The target is a DUF5615 domain-containing protein from an unclassified Aureispira. The site is a helix and loop rich in acidic and polar residues, together with a neighboring strand near the end of the chain.

The target sequence is: MPHKFIAYRAVDSELIAAMRSNQHEVYYATELDADTSEEALCQKANGERYILLTGDKAFAQELYENQRIQFGLMLVDVREENVHARAKVVLDAIDENQDQLIGNFATVTKQSVRLKVIQGA

The binder is a nanobody (VHH), starting from this sequence: EVQLVESGGGLVQPGGSLTLSCAASGSTSSISYMAWYRQAPGKKRELVAGIASSGRKLYMDSVKGRFTISRDNAKNSVYLQMNSLRAEDTAVYYCAARLKTFPPKYYWGQGTLVTVSS

Modelled complex:
């Protein structure tokens, strides 16, 4: 089953395009509302059951530690220079682990996915 | 149809190690993902580690650094190396395989008991 995502902070456009081509519903944060606050994005993700997708490690840690994201959080931490190869790693990780994304903070690297349970989820 | 047979469970002292094995047989070419789950008495079955056909591994944070999943494609087998075992790791461990079918199908082994106790 395809997942729903909101992409915010340091997410490659090539990844978003690839996700859409693979029938995942994904929005850039800028597509939702021009003046939407970060808090409004988090509330939308939690209330409407979107996984928040980010490439910003510090931001992801802050969201997790302060329980700002409750439905699902994914950090892309793929060290790969080719943007299409990076996108393929992330898409493969989503497909391979789709049953495990909800309720978890997933950190995706080229070699592995680490899951931390979102407390209170 | 896929059959999964686990082995390697047993009694071990805290800080000890065990290796669990899971051999898959039958229609194994359609397996896209294999994983280890565990269920302690009175608790829900929880994911421990998984490995995709690509070789990409997944770990729950509670076992990261202590448990290692690996796969031998020639034997259609997956292994769970469990090190630095703790009392809270006591559970029945189940092997699972997800087929790439519509809808996705899961197959489960019979389980193997791991007891971590003095």
């Amino acid at each position: 089953m395809p997942h729903k995502f909101i992409a915010y902070r340091a997410v490659d456009s090539e990844l978003i395009a690839a996700m859409r081509s693979n029938q995942h519903e994904v929005y850039y944060a800028t597509e939702l509302d021009a003046d939407t606050s970060e808090e409004a994005l988090c509330q939308k993700a939690n209330g409407e059951r979107y996984i928040l997708l980010t490439g910003d490690k510090a931001f992801a840690q802050e969201l997790y530690e302060n329980q700002r994201i409750q439905f699902g959080l994914m950090l892309v931490d793929v060290r790969e220079e080719n943007v299409h190869a990076r996108a393929k790693v992330v898409l493969d990780a989503i497909d391979e682990n789709q049953d495990q994304l909800i309720g978890n903070f997933a950190t995706v690297t080229k070699q592995s996915v680490r899951l931390k349970v979102i407390q209170g989820a | 149809e896929v059959q999964l047979v686990e082995s390697g469970g047993g009694l071990v002292q805290p800080g000890g190690s065990l290796t669990l094995s899971c051999a898959a047989s039958g229609s194994t070419s359609s397996i896209s993902y294999m994983a280890w789950y565990r269920q302690a008495p009175g608790k829900k079955r929880e994911l421990v580690a998984g490995i995709a056909s690509s070789g990409r591994k997944l770990y729950m944070d509670s076992v990261k650094g202590r448990f290692t999943i690996s796969r031998d494609n020639a034997k259609n087998s997956v292994y769970l190396q469990m090190n630095s075992l703790r009392a809270e790791d006591t559970a029945v461990y189940y092997c699972a395989a997800r087929l790439k079918t519509f809808p996705p199908k899961y197959y489960w082994g019979q389980g193997t008991l791991v007891t971590v106790s003095s």

All structures here are computed, as is every verdict on whether a change strengthens, weakens or maintains binding; nothing is measured. Residues are numbered sequentially along each chain, without an antibody numbering scheme. Each round alters the incumbent, the best design so far.

What does p.Leu58Arg do in the binder's CDR2, where leucine rests against the target's Asn97, Val113 and Leu115? The modelled interface deteriorates sharply, and the starting design stays. The variant cannot be placed reliably, probably because a long, charged side chain suits this partly hydrophobic patch poorly.

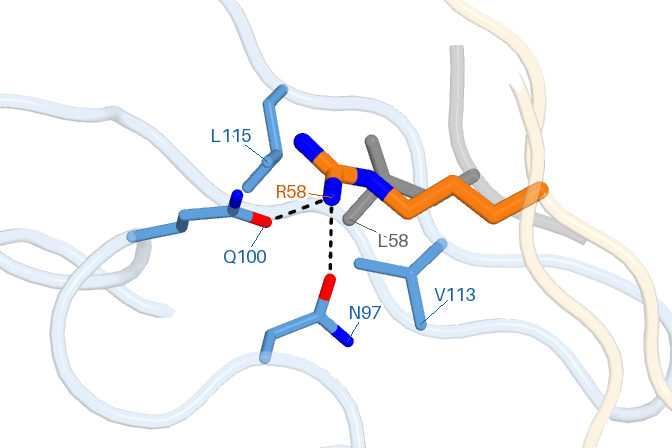
The p.Leu58Arg replacement, with the old side chain in gray, the new one in orange, and target residues Asn97, Gln100, Val113 and Leu115 in blue. The close-ups each come from a single predicted structure, whose polar contacts are dashed; the text goes by what most predictions agree on, which may be fewer bonds.

How does p.Tyr59Leu + p.Arg98Lys fare? The binder's Tyr59 pairs its backbone with target Val113 and Leu115, while Arg98 in CDR3 hydrogen-bonds to the backbone of target Glu96 and forms a salt bridge with Asp99. The pair comes out ahead in the prediction and becomes the incumbent. Leu59 keeps the backbone bonds, and Lys98 only grazes target Asp95, Glu96 and Asp99. These contacts do not explain the gain, and neither replacement can claim it alone.

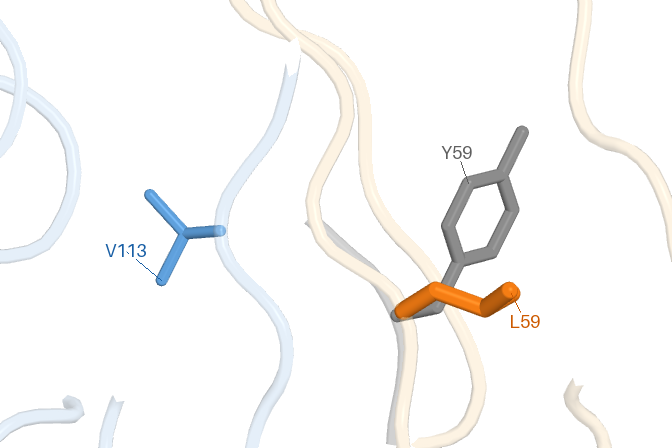
The p.Tyr59Leu replacement beside target Val113.

What about p.Arg56Pro + p.Leu58Phe? Arg56 in CDR2 forms a salt bridge with target Glu96, hydrogen-bonds to the backbone of Lys110 and lies against Ala93 and Ser112; the binder's Leu58 occupies the patch beside target Leu115. The combination is predicted to be very harmful and is dropped. No dependable arrangement emerges. Proline cannot make arginine's polar contacts and phenylalanine may crowd its patch, but their effects cannot be separated.

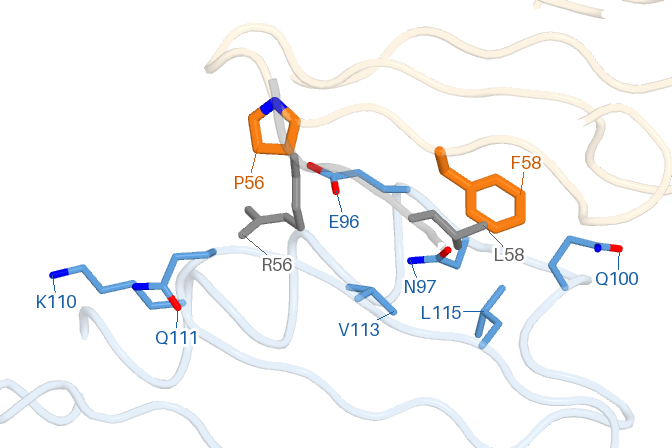
The p.Arg56Pro + p.Leu58Phe pair, with target residues including Glu96, Asn97, Lys110 and Leu115.

And p.Ala52Val + p.Ser54Arg? Both CDR2 residues meet target Glu96, alanine by packing and serine through a hydrogen bond. The variant comes out far behind in the prediction, so the incumbent stands. Its placement is uncertain. Larger side chains may not fit around the glutamate, though either replacement could be responsible.

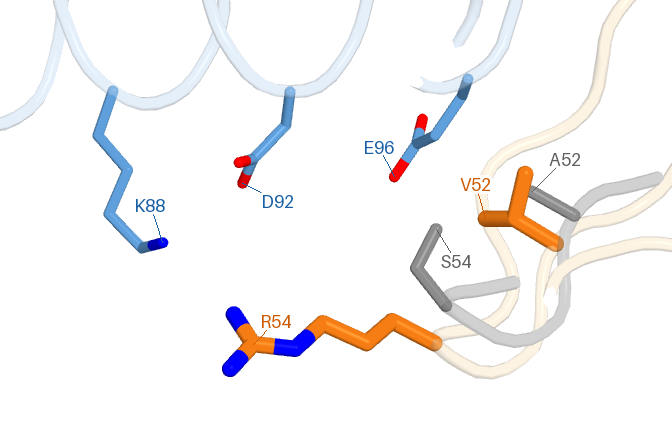
The p.Ala52Val + p.Ser54Arg pair with target Lys88, Asp92 and Glu96.

What happens with p.Arg56Tyr, at the arginine linking target Glu96 to the Lys110 backbone? The modelled interface deteriorates greatly, and arginine stays. There is no trustworthy structure to inspect, but a neutral ring presumably cannot stand in for the salt bridge.

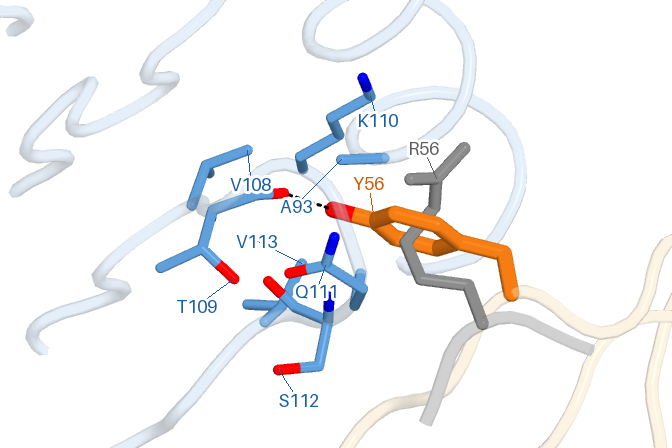
The p.Arg56Tyr replacement among target residues including Ala93, Lys110, Gln111 and Ser112.

How does p.Arg56Ser, a small polar residue in place of that same linking arginine, compare? It too is predicted to be very harmful and is discarded. The binder finds no convincing position, plausibly because serine has neither the charge nor the length to connect helix and strand.

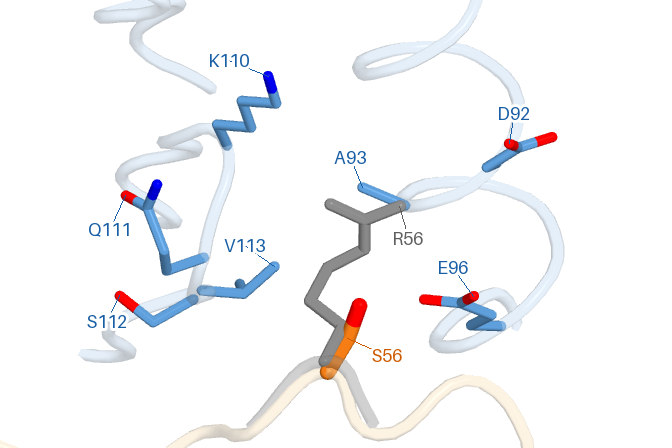
The p.Arg56Ser variant laid onto the earlier design's pose, near target Asp92, Glu96, Lys110 and Ser112.

What of p.Lys57Thr next door, where the binder's lysine pairs its backbone with target Gln111 and Val113? The modelled interface improves, and threonine is carried forward. The backbone bonds persist, and the binder's Tyr33 now touches target Glu96 and hydrogen-bonds to Asn97. Threonine favors an extended backbone, so it may steady the strand pairing.

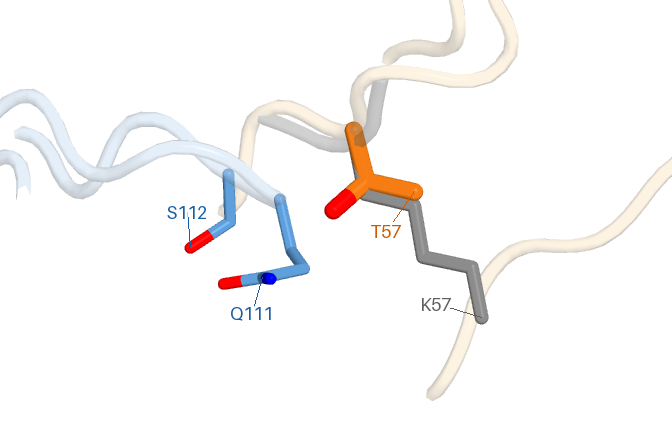
The p.Lys57Thr replacement with target Gln111 and Ser112.

What does p.Arg56Ala do to this new incumbent, trimming the side chain that reaches target Glu96 and Lys110 to a methyl group? It comes out far behind in the prediction and is not kept. The complex cannot be modelled with confidence, and the missing polar contacts are the likely cause.

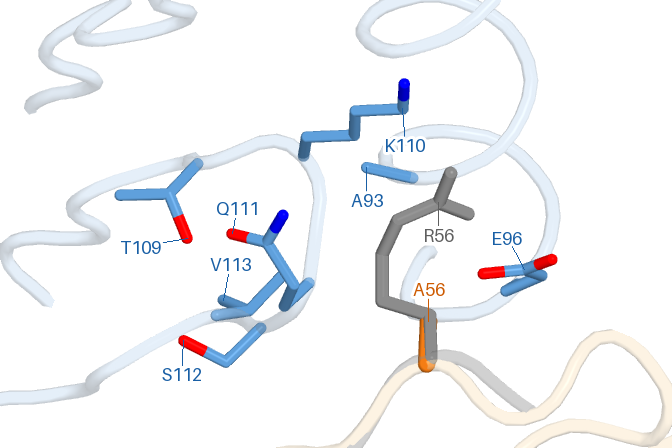
The p.Arg56Ala variant laid onto the earlier design's pose, near target Ala93, Glu96, Lys110 and Ser112.

How about p.Leu58Thr, where the binder's leucine now lies against target Asn97, Gln100 and Leu115? The replacement is predicted to be helpful and joins the incumbent. Thr58 nestles against target Asn97, Val113 and Leu115 and adds a hydrogen bond to Asn97. Elsewhere, binder Arg56 loses contact with target Ala93, and a salt bridge that binder Lys98 makes with target Asp99 in the preceding model disappears. A compact side chain bearing both a methyl and a hydroxyl seems to match this mixed surface.

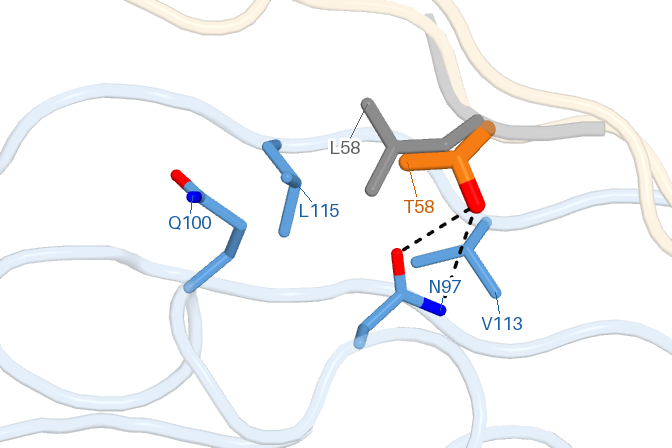
The p.Leu58Thr replacement with target Asn97, Gln100, Val113 and Leu115.

Does p.Lys98Arg matter, now that the binder's lysine hydrogen-bonds to the backbone of target Asp95? The prediction is about level, so lysine remains. Arginine bonds to the backbones of target Asp95 and Glu96 and forms a salt bridge with Asp99. Binder Tyr37 gains a hydrogen bond to target Gln100, while binder Tyr33 loses its bond to target Asn97. Extra contacts need not add up to a better design.

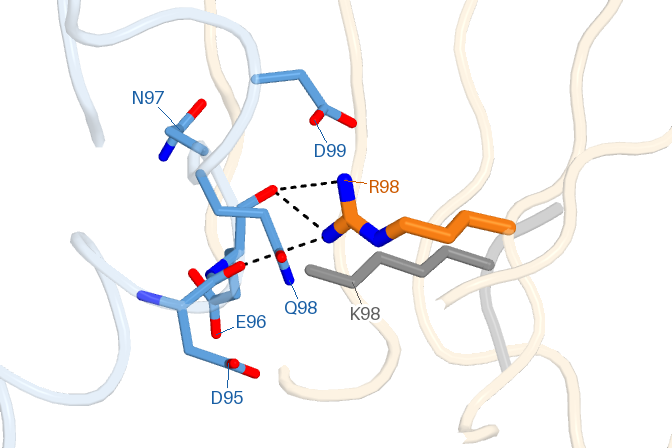
The p.Lys98Arg replacement beside the target stretch from Asp95 to Asp99.

What follows from p.Leu59Tyr, restoring the starting residue where leucine pairs its backbone with target Val113 and Leu115? The modelled interface holds steady, and leucine stays. Tyrosine makes the same backbone bonds, suggesting that the side chain matters little. Neither reversal, in this later setting, accounts for the earlier gain of the pair.

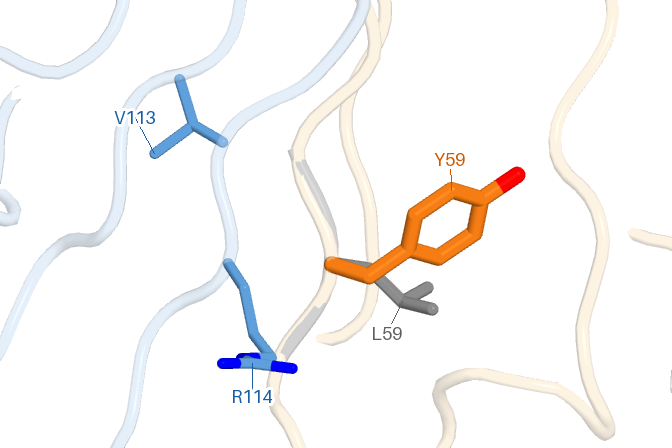
The p.Leu59Tyr replacement with target Val113 and Arg114.

What does p.Tyr33Val bring to CDR1, where tyrosine touches target Glu96 and hydrogen-bonds to Asn97? It comes out ahead in the prediction and becomes the incumbent. Valine keeps the Glu96 contact and gives up the hydrogen bond. A smaller residue may fit more easily, but the contacts alone do not explain the improvement.

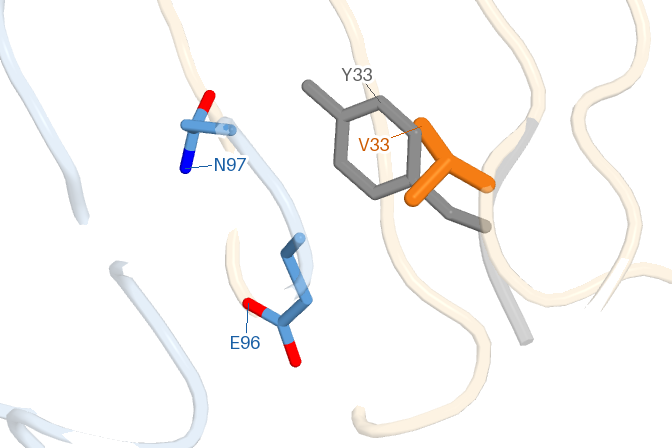
The p.Tyr33Val replacement with target Glu96 and Asn97.

And p.Pro104Ser, at a CDR3 proline that just brushes target Gln98? It is predicted to be harmless but no better, and is not adopted. Serine hydrogen-bonds to Gln98, a bond that may be worth little at the rim, where water competes.

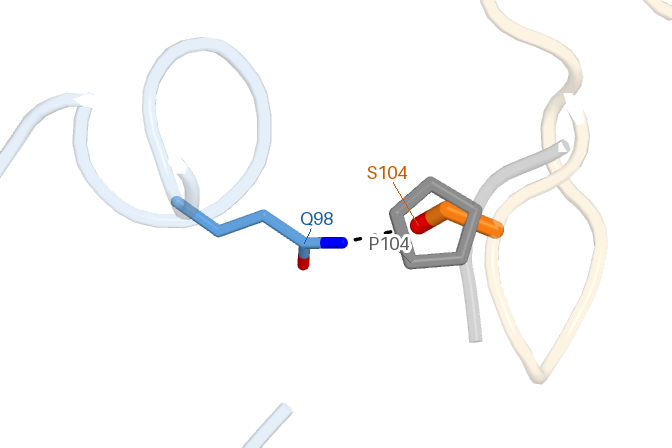
The p.Pro104Ser replacement beside target Gln98.

How does the charge-preserving p.Arg56Lys fare? The binder's arginine currently bonds to target Glu96 and the Lys110 backbone while lying along Gln111 and Ser112. The modelled interface deteriorates, and the incumbent holds. Lysine still touches Gln111 but shifts its salt bridge to target Asp92 and loses the backbone bond; binder Tyr106 gains packing against target Asp99. Charge alone appears insufficient without arginine's broad, hydrogen-bonding guanidinium group.

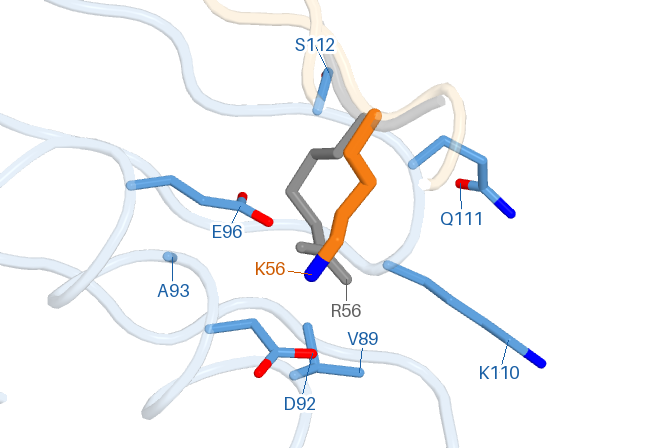
The p.Arg56Lys replacement among target residues including Asp92, Glu96, Lys110 and Gln111.

What about p.Tyr106Arg, where the CDR3 tyrosine hydrogen-bonds to target Asp99? The round ends about even in the prediction, leaving tyrosine in place. Arginine makes a salt bridge with Asp99, whose benefit may be offset by the cost of stripping water from the charges.

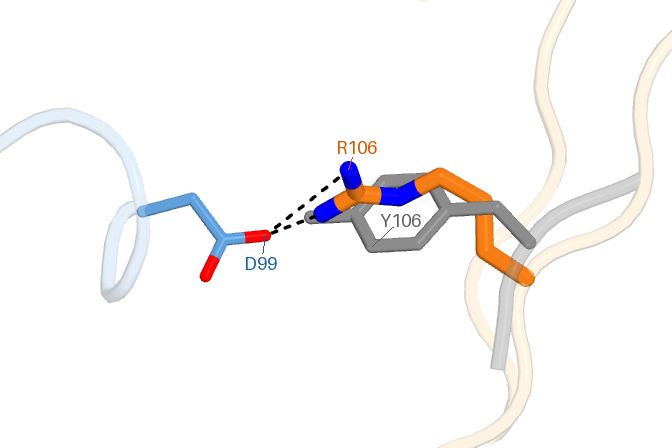
The p.Tyr106Arg replacement beside target Asp99.

Does p.Leu59Trp make a difference at the leucine whose backbone pairs with target Val113 and Leu115? It is predicted to be harmless, with no gain to displace the incumbent. Tryptophan keeps the pairing and leans on target Ser112, while binder Lys64 stops packing against target Arg114. Again, the backbone seems to do the work.

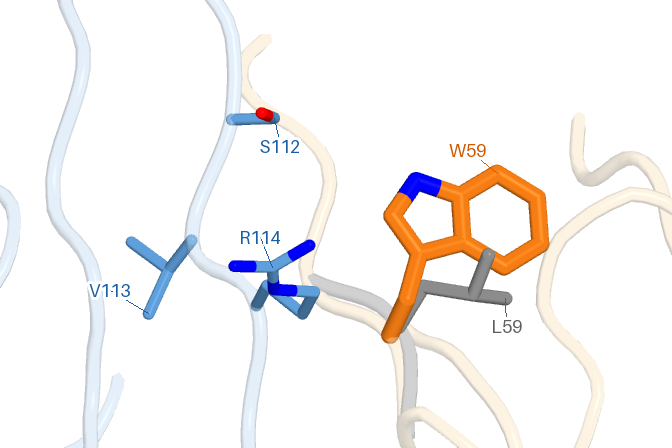
The p.Leu59Trp replacement with target Ser112, Val113 and Arg114.

What comes of p.Lys98Asn, at the binder lysine that reaches the backbone of target Asp95? It comes out behind in the prediction and is set aside. Asparagine loses that bond and only skims target Gln98, and binder Arg56 slips off target Gln111. Since lysine and arginine perform alike, length and positive charge probably both help beside this acidic stretch.

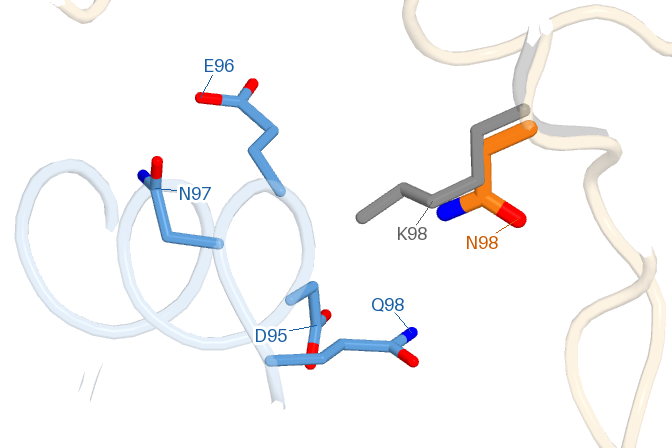
The p.Lys98Asn replacement with target Asp95, Glu96, Asn97 and Gln98.

How does p.Arg56Asn fare, putting an amide where arginine joins target Glu96 to the Lys110 backbone? It is predicted to be very harmful, and arginine is retained. The binder adopts a different pose, with Asn56 bonding to the backbone of target Glu96 and touching Asn97, Gln98 and Gln100. The shift suggests that arginine helps fix the binder's orientation.

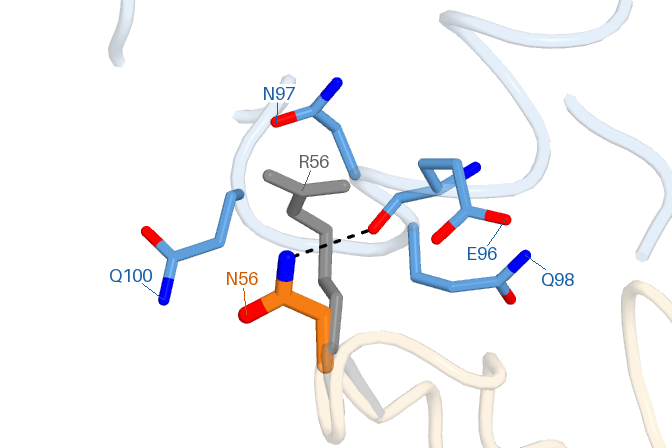
The p.Arg56Asn replacement, with the old binder laid onto the new pose, near target Glu96, Asn97, Gln98 and Gln100.

The best design of the series carries p.Tyr33Val + p.Lys57Thr + p.Leu58Thr + p.Tyr59Leu + p.Arg98Lys. It comes out far ahead of the start in the prediction, and its interface is modelled with confidence.

Its sequence is: EVQLVESGGGLVQPGGSLTLSCAASGSTSSISVMAWYRQAPGKKRELVAGIASSGRTTLMDSVKGRFTISRDNAKNSVYLQMNSLRAEDTAVYYCAAKLKTFPPKYYWGQGTLVTVSS

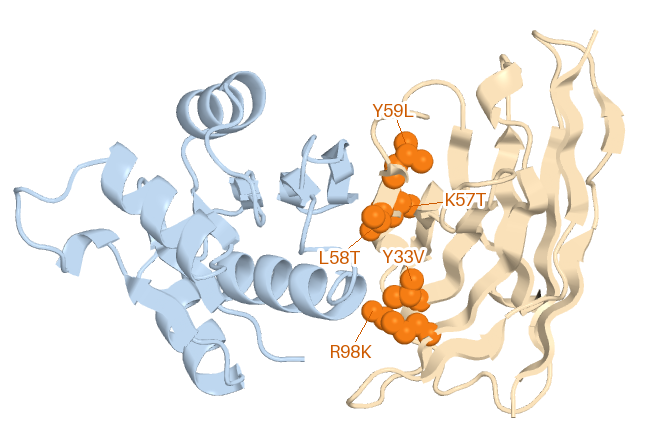
The whole final complex, with the target in pale blue, the binder in pale orange and the side chains that differ from the start as orange spheres.

The predictions favor a binder that lays CDR2 along the target's strand while gripping the adjacent helix. Binder positions 57, 59 and 61 supply backbone bonds to target Gln111, Val113 and Leu115. Threonine is preferred to lysine at 57, whereas 59 accepts leucine, tyrosine or tryptophan. The clearest side-chain requirement is arginine at binder position 56, spanning target Glu96 and the Lys110 backbone. At binder position 58, threonine does best, combining packing with a hydrogen bond to target Asn97.

Around target Glu96, the predictions favor the binder's compact Val33, Ala52 and Ser54, with lysine or arginine at 98. Added polar interactions at binder positions 104 and 106 bring no computed advantage. The binder changes to avoid are replacing Arg56, even with lysine, putting arginine at 58, enlarging 52 and 54 together, and swapping the long, positive side chain at 98 for a short, neutral one.